Scientist: The target is a type II toxin-antitoxin system RelE/ParE family toxin from an unclassified Mesorhizobium.

Target sequence: MEHEVVFHPQAKVELEELYEHISERASPAIAWSFVAGIRDHCRSLSTFPARGTERTEIKPGLRIVGYRRTVSIAFAVENERVLILGIFYGGRNITPELFEERR

Starting minibinder: DNSFPVTVEGEYFTIYVAVDGDEVHFMFERDGEIGGAKVIKKKDAQKMYDDVKNDSDKEIKKLLKEVAKKLKVSLKEVKKALKEAIKEVLKKLQ

Modelled complex:
């Protein structure tokens, strides 16, 4: 059974911010390709959701998977969906406080 | 369609490549720091490979030195990784 992949609003904001960051420092074309790659990787969780590392100490049910060497994707698997809770670039600390308002 | 991303990992950094239309875009990155970027035409990919190999283009040489300095990696590794990235581009353009 495939899970529906859903992006939390804050994860969408983080993707938008990453797009602007790369676009300003490299180019719109590479920024779009990089962000598209992240989205595709997130969507691949629809069929293989039990990937990454469980980080229950941060948030119950939280998993983190890497994309390339520099992106961490935080997500939770709920019944028939995968909720993308955050997109973190560049070794940003992933702390419980980041998820207090992300259900 | 017109884009096929390529990733080449050096010892401590990554080169991201995107092809858009007749352009090839390179980004050099380590742990969230972007050390440099370059855009070329597809038709110039072989020339860029040769220029990196022979240190024969001042702008490319300047770019690679700046990338190596900013990302704190050796110039030798930056050159090696870029040549690999261009080879992958040339392979996919066939």
């Amino acid at each position: 059974m495939e899970h529906e992949v859903v992006f939390h609003p804050q994860a969408k904001v983080e993707l938008e911010e990453l797009y602007e960051h790369i676009s300003e420092r490299a180019s719109p074309a590479i920024a779009w390709s990089f962000v598209a790659g992240i989205r595709d990787h997130c969507r691949s969780l629809s069929t293989f959701p039990a990937r990454g590392t469980e980080r229950t100490e941060i948030k119950p049910g939280l998993r983190i998977v890497g994309y390339r060497r520099t992106v961490s994707i935080a997500f939770a698997v709920e019944n028939e969906r995968v909720l993308i809770l955050g997109i973190f670039y560049g070794g940003r600390n992933i702390t419980p406080e980041l998820f207090e308002e992300r259900r | 369609d017109n884009s096929f991303p390529v990733t080449v990992e050096g010892e401590y950094f990554t080169i991201y490549v995107a092809v858009d239309g007749d352009e090839v875009h390179f980004m050099f990155e380590r742990d969230g720091e972007i050390g440099g970027a370059k855009v070329i035409k597809k038709k110039d990919a072989q020339k860029m490979y040769d220029d990196v190999k022979n240190d024969s283009d001042k702008e490319i040489k300047k770019l690679l030195k700046e990338v190596a300095k900013k990302l704190k990696v050796s110039l030798k590794e930056v050159k090696k990784a870029l040549k690999e990235a261009i080879k992958e581009v040339l392979k996919k353009l066939q």

Colleague: All structures and changes in binding here come from prediction, not measurement.

Scientist: What does Y16D+E29T do to the binder?

Colleague: Predicted affinity is about the same, so the starting sequence remains the parent. In strand 2, Tyr16 lies against the target's Phe34 and Arg68. Asp16 keeps Phe34, reaches the target's Ile30 and forms a salt bridge with Arg68. In strand 3, Glu29 rests on the target's Thr70, which Thr29 only grazes. A gain and a loss may be cancelling.

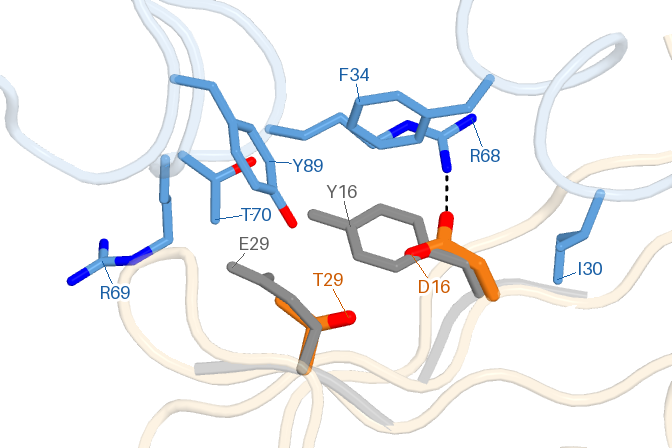
Y16D+E29T near target Ile30, Phe34, Arg68 and Thr70, with old side chains gray, new ones orange and target residues blue. Here and below, any dashes link polar atoms that lie close in one sampled model; only those that persist from model to model count as bonds in the text.

Scientist: And E33L, in strand 4?

Colleague: It leaves predicted affinity essentially unchanged and is not kept. Neither side chain makes lasting contact with the target, so the added hydrophobic surface apparently has nothing to cover.

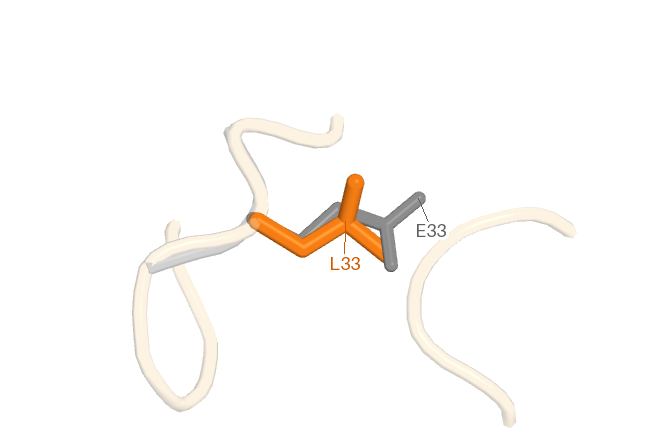
E33L, with no target residue close enough to draw.

Scientist: What about D31Y, in a loop?

Colleague: Predicted affinity is higher, and this mutant becomes the parent sequence. Asp31 only brushes the target's Thr70 and Gly90, and Tyr31 does likewise, adding a faint touch on Gly91. Removing a charge at the interface edge might help, but these contacts hardly explain the gain.

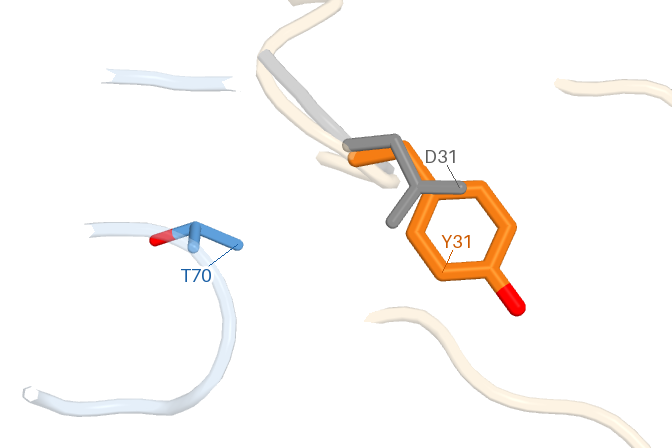
D31Y beside target Thr70.

Scientist: What happens with Y31W?

Colleague: There is no real change in predicted affinity, so Tyr31 stays. Tryptophan still skims the target's Thr70 and Gly90, and its larger ring seems to find nothing more to grip.

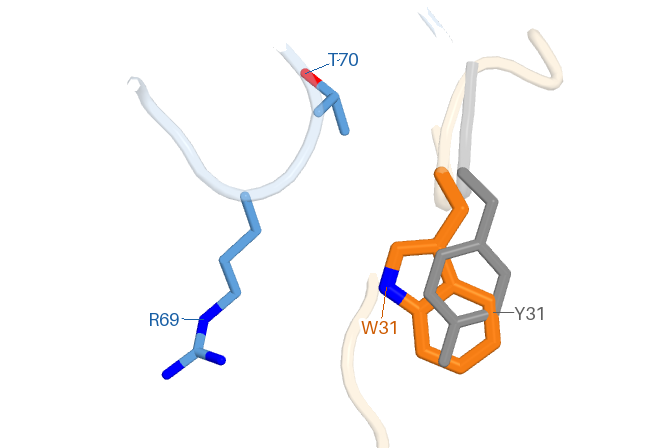
Y31W with target Arg69 and Thr70.

Scientist: How does Y16F+A18K fare?

Colleague: Its predicted affinity is lower, and we keep the parent. Phe16 retains tyrosine's contacts with the target's Phe34 and Arg68. Along the same strand, Ala18 sits against the target's Ile30, whereas Lys18 lies against Ala29 and Ser33. A long, charged side chain may suit that nonpolar spot poorly, though the missing tyrosine hydroxyl could also matter.

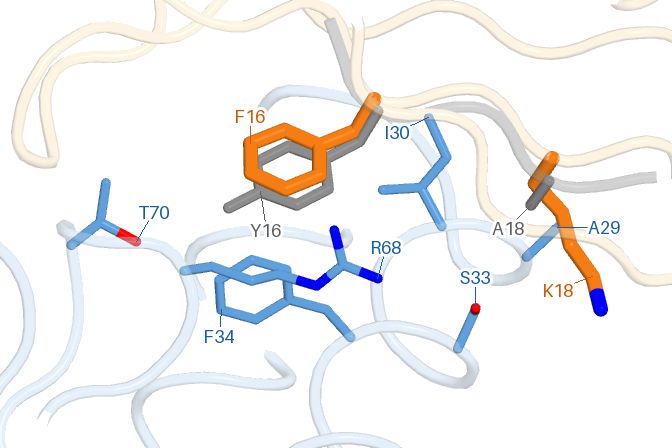
Y16F+A18K with target Ala29, Ile30, Ser33, Phe34 and Arg68.

Scientist: And Y12R+E29D?

Colleague: That pair lowers predicted affinity and is dropped. The binder's loop residue Tyr12 leans on the target's Arg69, while Arg12 loses touch, possibly through charge repulsion. The shorter Asp29 keeps Glu29's hydrogen bond to the target's Tyr89 but no longer rests on Thr70. The binder's Tyr16 gains hydrogen bonds to Thr70 and the Arg68 backbone, apparently without compensating.

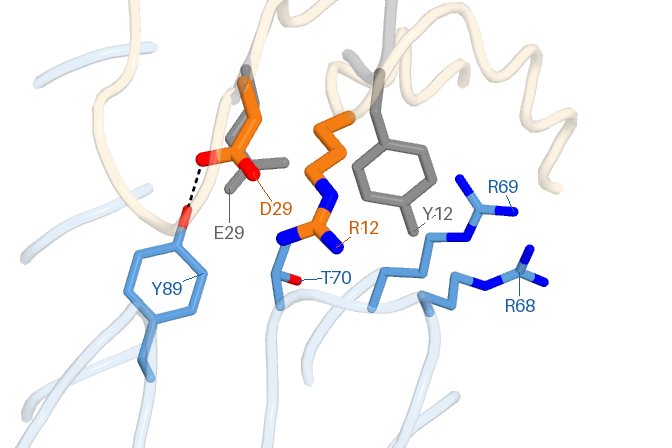
Y12R+E29D with target Arg68, Arg69, Thr70 and Tyr89.

Scientist: What does Y12F do alone?

Colleague: Predicted affinity holds about level, and the parent stands. Phe12 has only a glancing contact with the target's Arg69, so neither the hydroxyl nor close packing there looks essential.

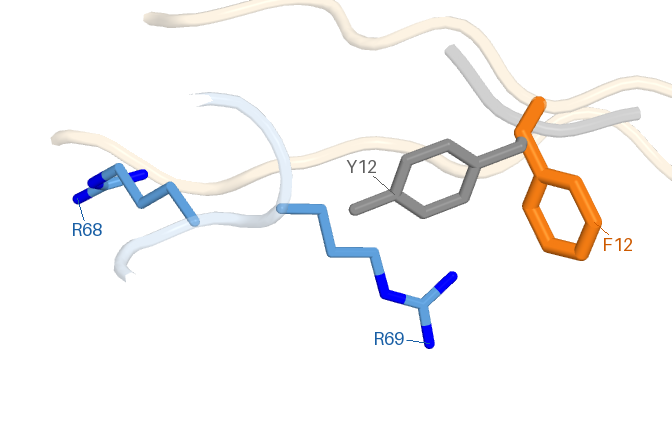
Y12F near target Arg68 and Arg69.

Scientist: What about Y31M?

Colleague: Predicted affinity is much the same, so we retain Tyr31. Like tyrosine, methionine just brushes the target's Thr70 and Gly90. Tyrosine, tryptophan and methionine perform alike, which suggests that a large uncharged side chain is enough.

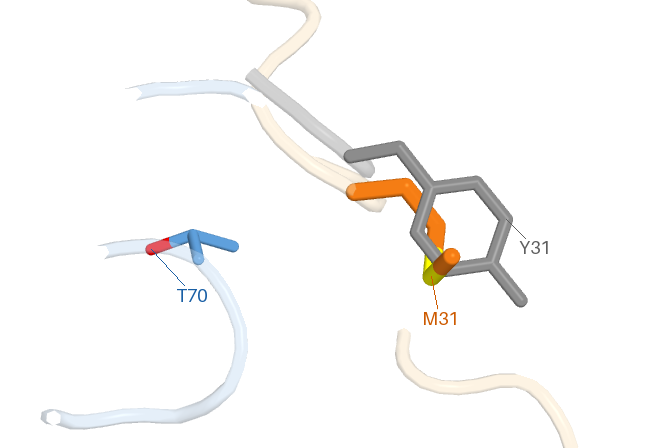
Y31M beside target Thr70.

Scientist: How does M27I+I34K turn out?

Colleague: Predicted affinity is far lower, and the mutant is discarded. In the parent, Met27 in strand 3 nestles against the target's Ile22, Ala26 and Ile30, while Ile34 in strand 4 meets Ile22 and Arg25. The mutant cannot be placed reliably, so its contacts are unknown. Branching at 27 or a positive charge near Arg25 could each disturb this largely hydrophobic patch.

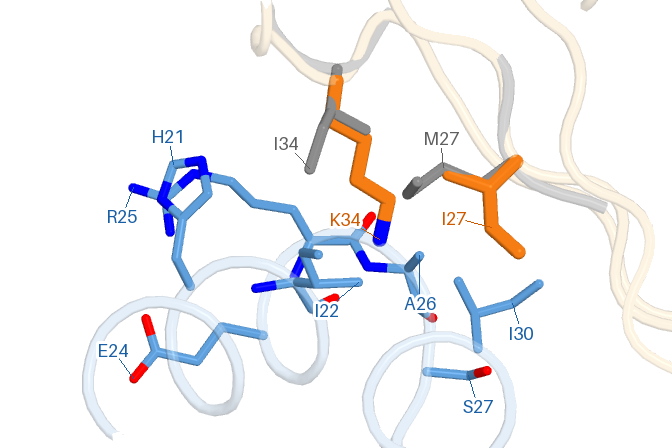
M27I+I34K laid onto the parent's pose, with target Ile22, Arg25, Ala26 and Ile30.

Scientist: And H25Y, in strand 3?

Colleague: It gives much lower predicted affinity, so His25 stays. Histidine hydrogen-bonds to the target's Ser27 and fits against Ser27, Ala29 and Ile30. With tyrosine, no trustworthy binding arrangement emerges. The longer ring may be unable to fit there while preserving that bond.

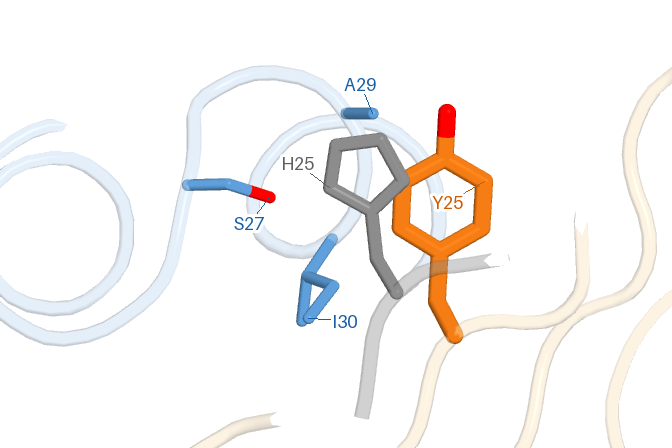
H25Y with target Ser27, Ala29 and Ile30.

Scientist: What is the effect of I34L?

Colleague: Predicted affinity is far lower, and the parent is unchanged. Ile34 lies against the target's Ile22 and Arg25, but the leucine mutant has no dependable placement. The two residues are similarly hydrophobic and branch at different carbons, so shape probably matters here.

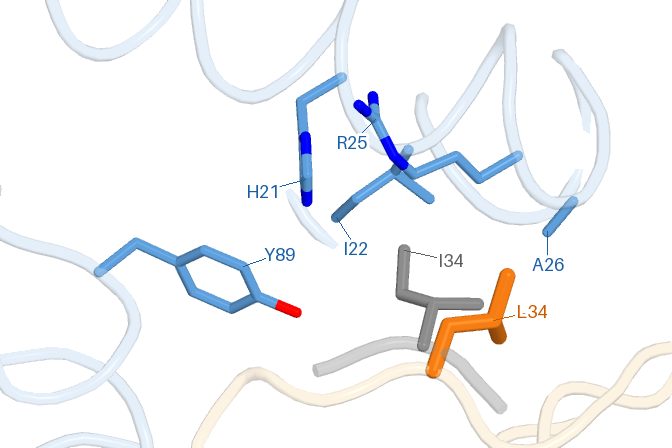
I34L with target His21, Ile22, Arg25 and Ala26.

Scientist: What about F13M+A81V?

Colleague: Predicted affinity is much higher, and this becomes the parent sequence, with Tyr31 carried along. Neither position, 13 in a loop or 81 in helix 3, holds contact with the target before or after. Elsewhere, the binder's Asp1 now lies against and hydrogen-bonds to the target's Tyr67, and its Ser3 backbone bonds to the target's Ser33. The binder's Asp20 and Met27 let go of the target's Ala29 and Ile22, respectively. The effect looks indirect, perhaps a settling of the binder's N-terminus, and neither mutation can be credited alone.

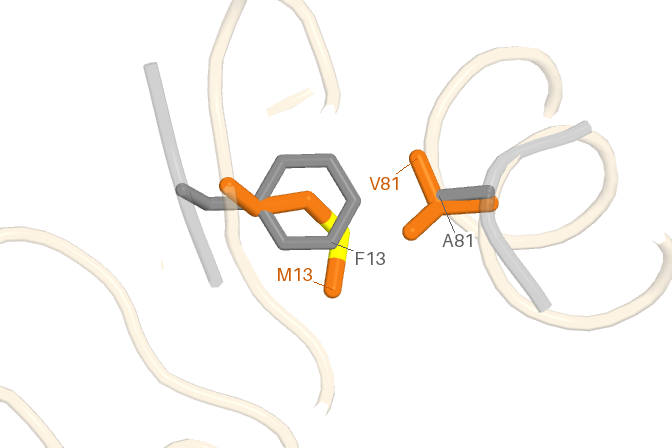
F13M+A81V, with no target residue near enough to show.

Scientist: What does S3G do?

Colleague: It leaves predicted affinity far lower, so we keep Ser3. Besides its backbone bond, serine hydrogen-bonds to the target's Tyr67 and Arg68. Gly3 disengages, and the binder's Asp1 loses Tyr67 and its salt bridge to Arg68. New contacts from the binder's Glu9 and Tyr16 do not make up for it. Glycine lacks the hydroxyl and is more flexible, which plausibly loosens the whole N-terminus.

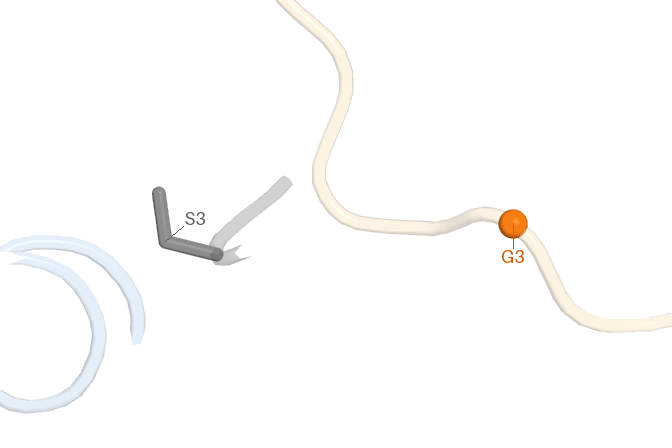
S3G with the old binder laid onto the new pose and no target residue close enough to draw.

Scientist: And Y16R?

Colleague: The prediction is much lower affinity, and Tyr16 is retained. Arg16 still meets the target's Phe34 but trades packing against Arg68 for a hydrogen bond to its backbone. The binder's Asp1 also releases Tyr67 and Arg68. An extra positive charge may be unwelcome beside that arginine.

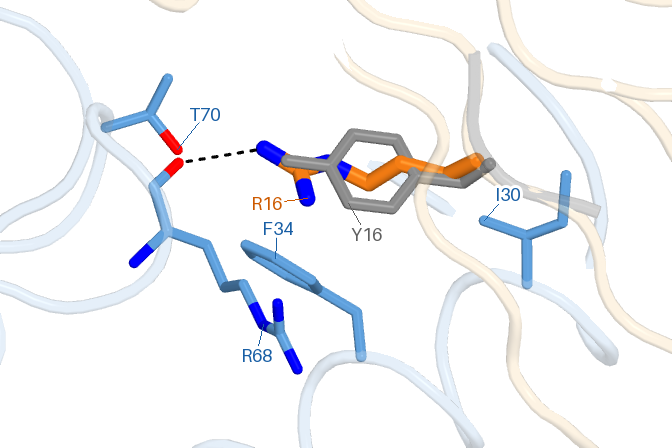
Y16R with target Ile30, Phe34, Arg68 and Thr70.

Scientist: How does A18L+F26Q compare?

Colleague: Its predicted affinity is far below the parent's, so it is set aside. Leu18 keeps alanine's contacts with the target's Ala29 and Ile30 and adds Ser33. Position 26, in strand 3, only grazes Ile30 either way. The binder's Asp1 contacts disappear. Leucine may crowd the N-terminus, or glutamine may unsettle the binder's fold.

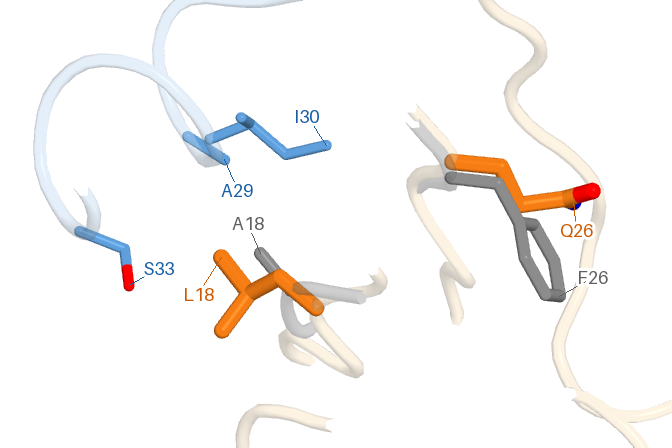
A18L+F26Q with target Ala29, Ile30 and Ser33.

Scientist: What about Y16Q?

Colleague: Predicted affinity is again much lower, and the parent stays. Gln16 touches the target's Phe34 and hydrogen-bonds to Arg68 instead of lying against it, while the binder's Asp1 comes loose. Glutamine is neutral, so charge cannot be the whole story, and the ring probably helps organize this region. Aspartate was tolerated, perhaps through its salt bridge, but that was alongside E29T and before the N-terminus engaged.

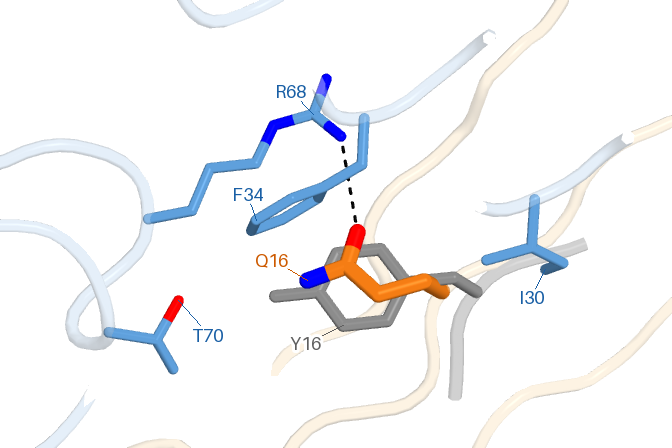
Y16Q with target Ile30, Phe34, Arg68 and Thr70.

Scientist: And F26L+I34V?

Colleague: This mutant has lower predicted affinity and is not adopted. Leu26, like phenylalanine, scarcely reaches the target's Ile30. Val34 keeps the target's Arg25 but loses Ile22, and the binder's Asp1 detaches. Valine may preserve isoleucine's useful branching while being too short, though F26L could share the blame.

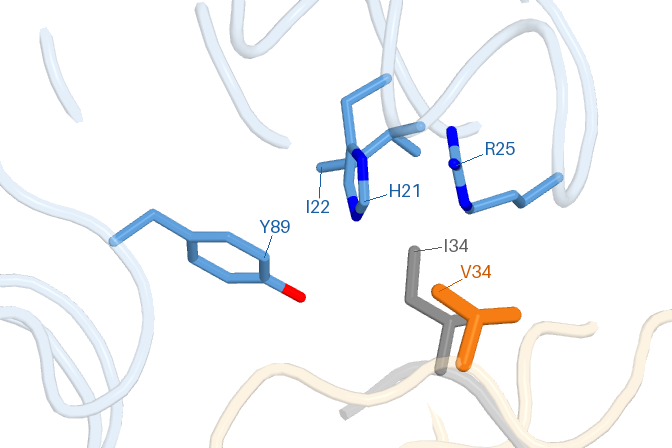
I34V with target His21, Ile22, Arg25 and Tyr89.

Scientist: What comes of N2D+T7K?

Colleague: Much lower predicted affinity, so the parent stands. Position 2 stays clear of the target in both forms. In strand 1, Thr7 hydrogen-bonds to the target's Arg68, whereas Lys7 merely lies against it, bringing like charges together. That may contribute to the binder's Asp1 losing Arg68 and Tyr67, but the two mutations are not separated.

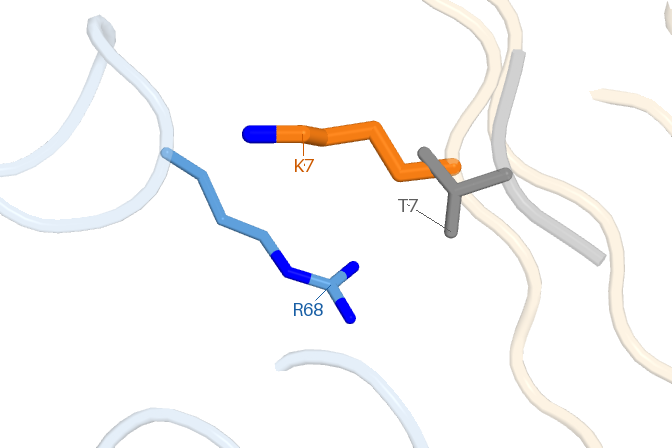
T7K beside target Arg68.

Scientist: And F4I+Y31F?

Colleague: Predicted affinity is far lower, and neither mutation is kept. The binder's Phe4 covers the target's Ile30, Ser33 and Phe34, while Ile4 makes no lasting contact and the Asp1 interactions go too. Phe31 skims the target's Arg69, Thr70 and Gly90 just as tyrosine does. Since position 31 tolerated other large side chains, F4I is the likelier cause, though it is not isolated.

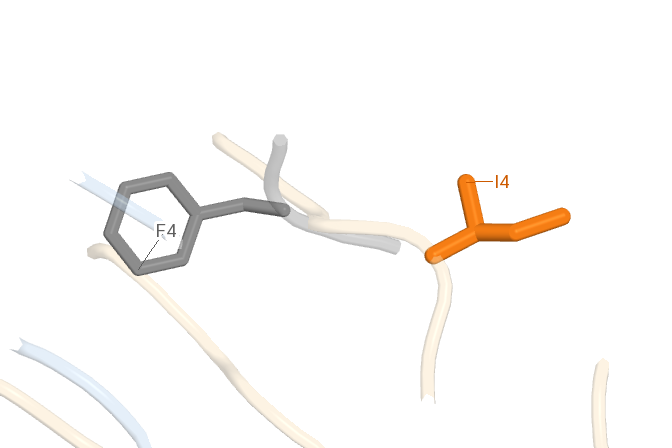
F4I with the old binder laid onto the new pose and no target residue close enough to draw.

Scientist: Which sequence is best overall?

Colleague: The one carrying F13M+D31Y+A81V. Its predicted affinity is much higher than the starting minibinder's, and its interface is modelled with confidence.

Final sequence: DNSFPVTVEGEYMTIYVAVDGDEVHFMFERYGEIGGAKVIKKKDAQKMYDDVKNDSDKEIKKLLKEVAKKLKVSLKEVKKVLKEAIKEVLKKLQ

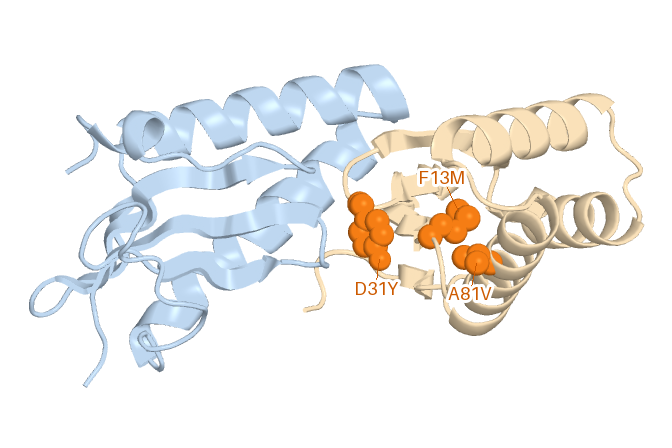
The whole final complex, with the target pale blue, the binder pale orange and side chains that differ from the start as orange spheres.

Scientist: So what does this target want from a binder?

Colleague: The predictions favor closely fitted side chains along the target's helices. The binder's Ile34 meets Ile22 and Arg25, its Ala37 meets Ala26, and its Met27 spans Ala26, Ile30 and Phe34. A small Ala18 and a hydrogen-bonding His25 suit the target's surface around Ser27, Ala29 and Ile30, while aromatic rings at binder positions 4 and 16 cover Phe34.

Around the target's Tyr67 and Arg68, they favor acidic or hydroxyl-bearing partners, namely the binder's Asp1, Ser3 and Thr7. The binder's Glu29 reaches the target's Thr70 and Tyr89, and a large uncharged residue suits position 31. Met13 and Val81 are best kept together, although their benefit appears indirect.

The things to avoid are positive charges near the target's arginines, reshaping the binder's Ile34 or His25, bulk at 18 and anything that loosens the N-terminus. The warnings on charge and on position 18 are less certain, since they rest mostly on paired mutations.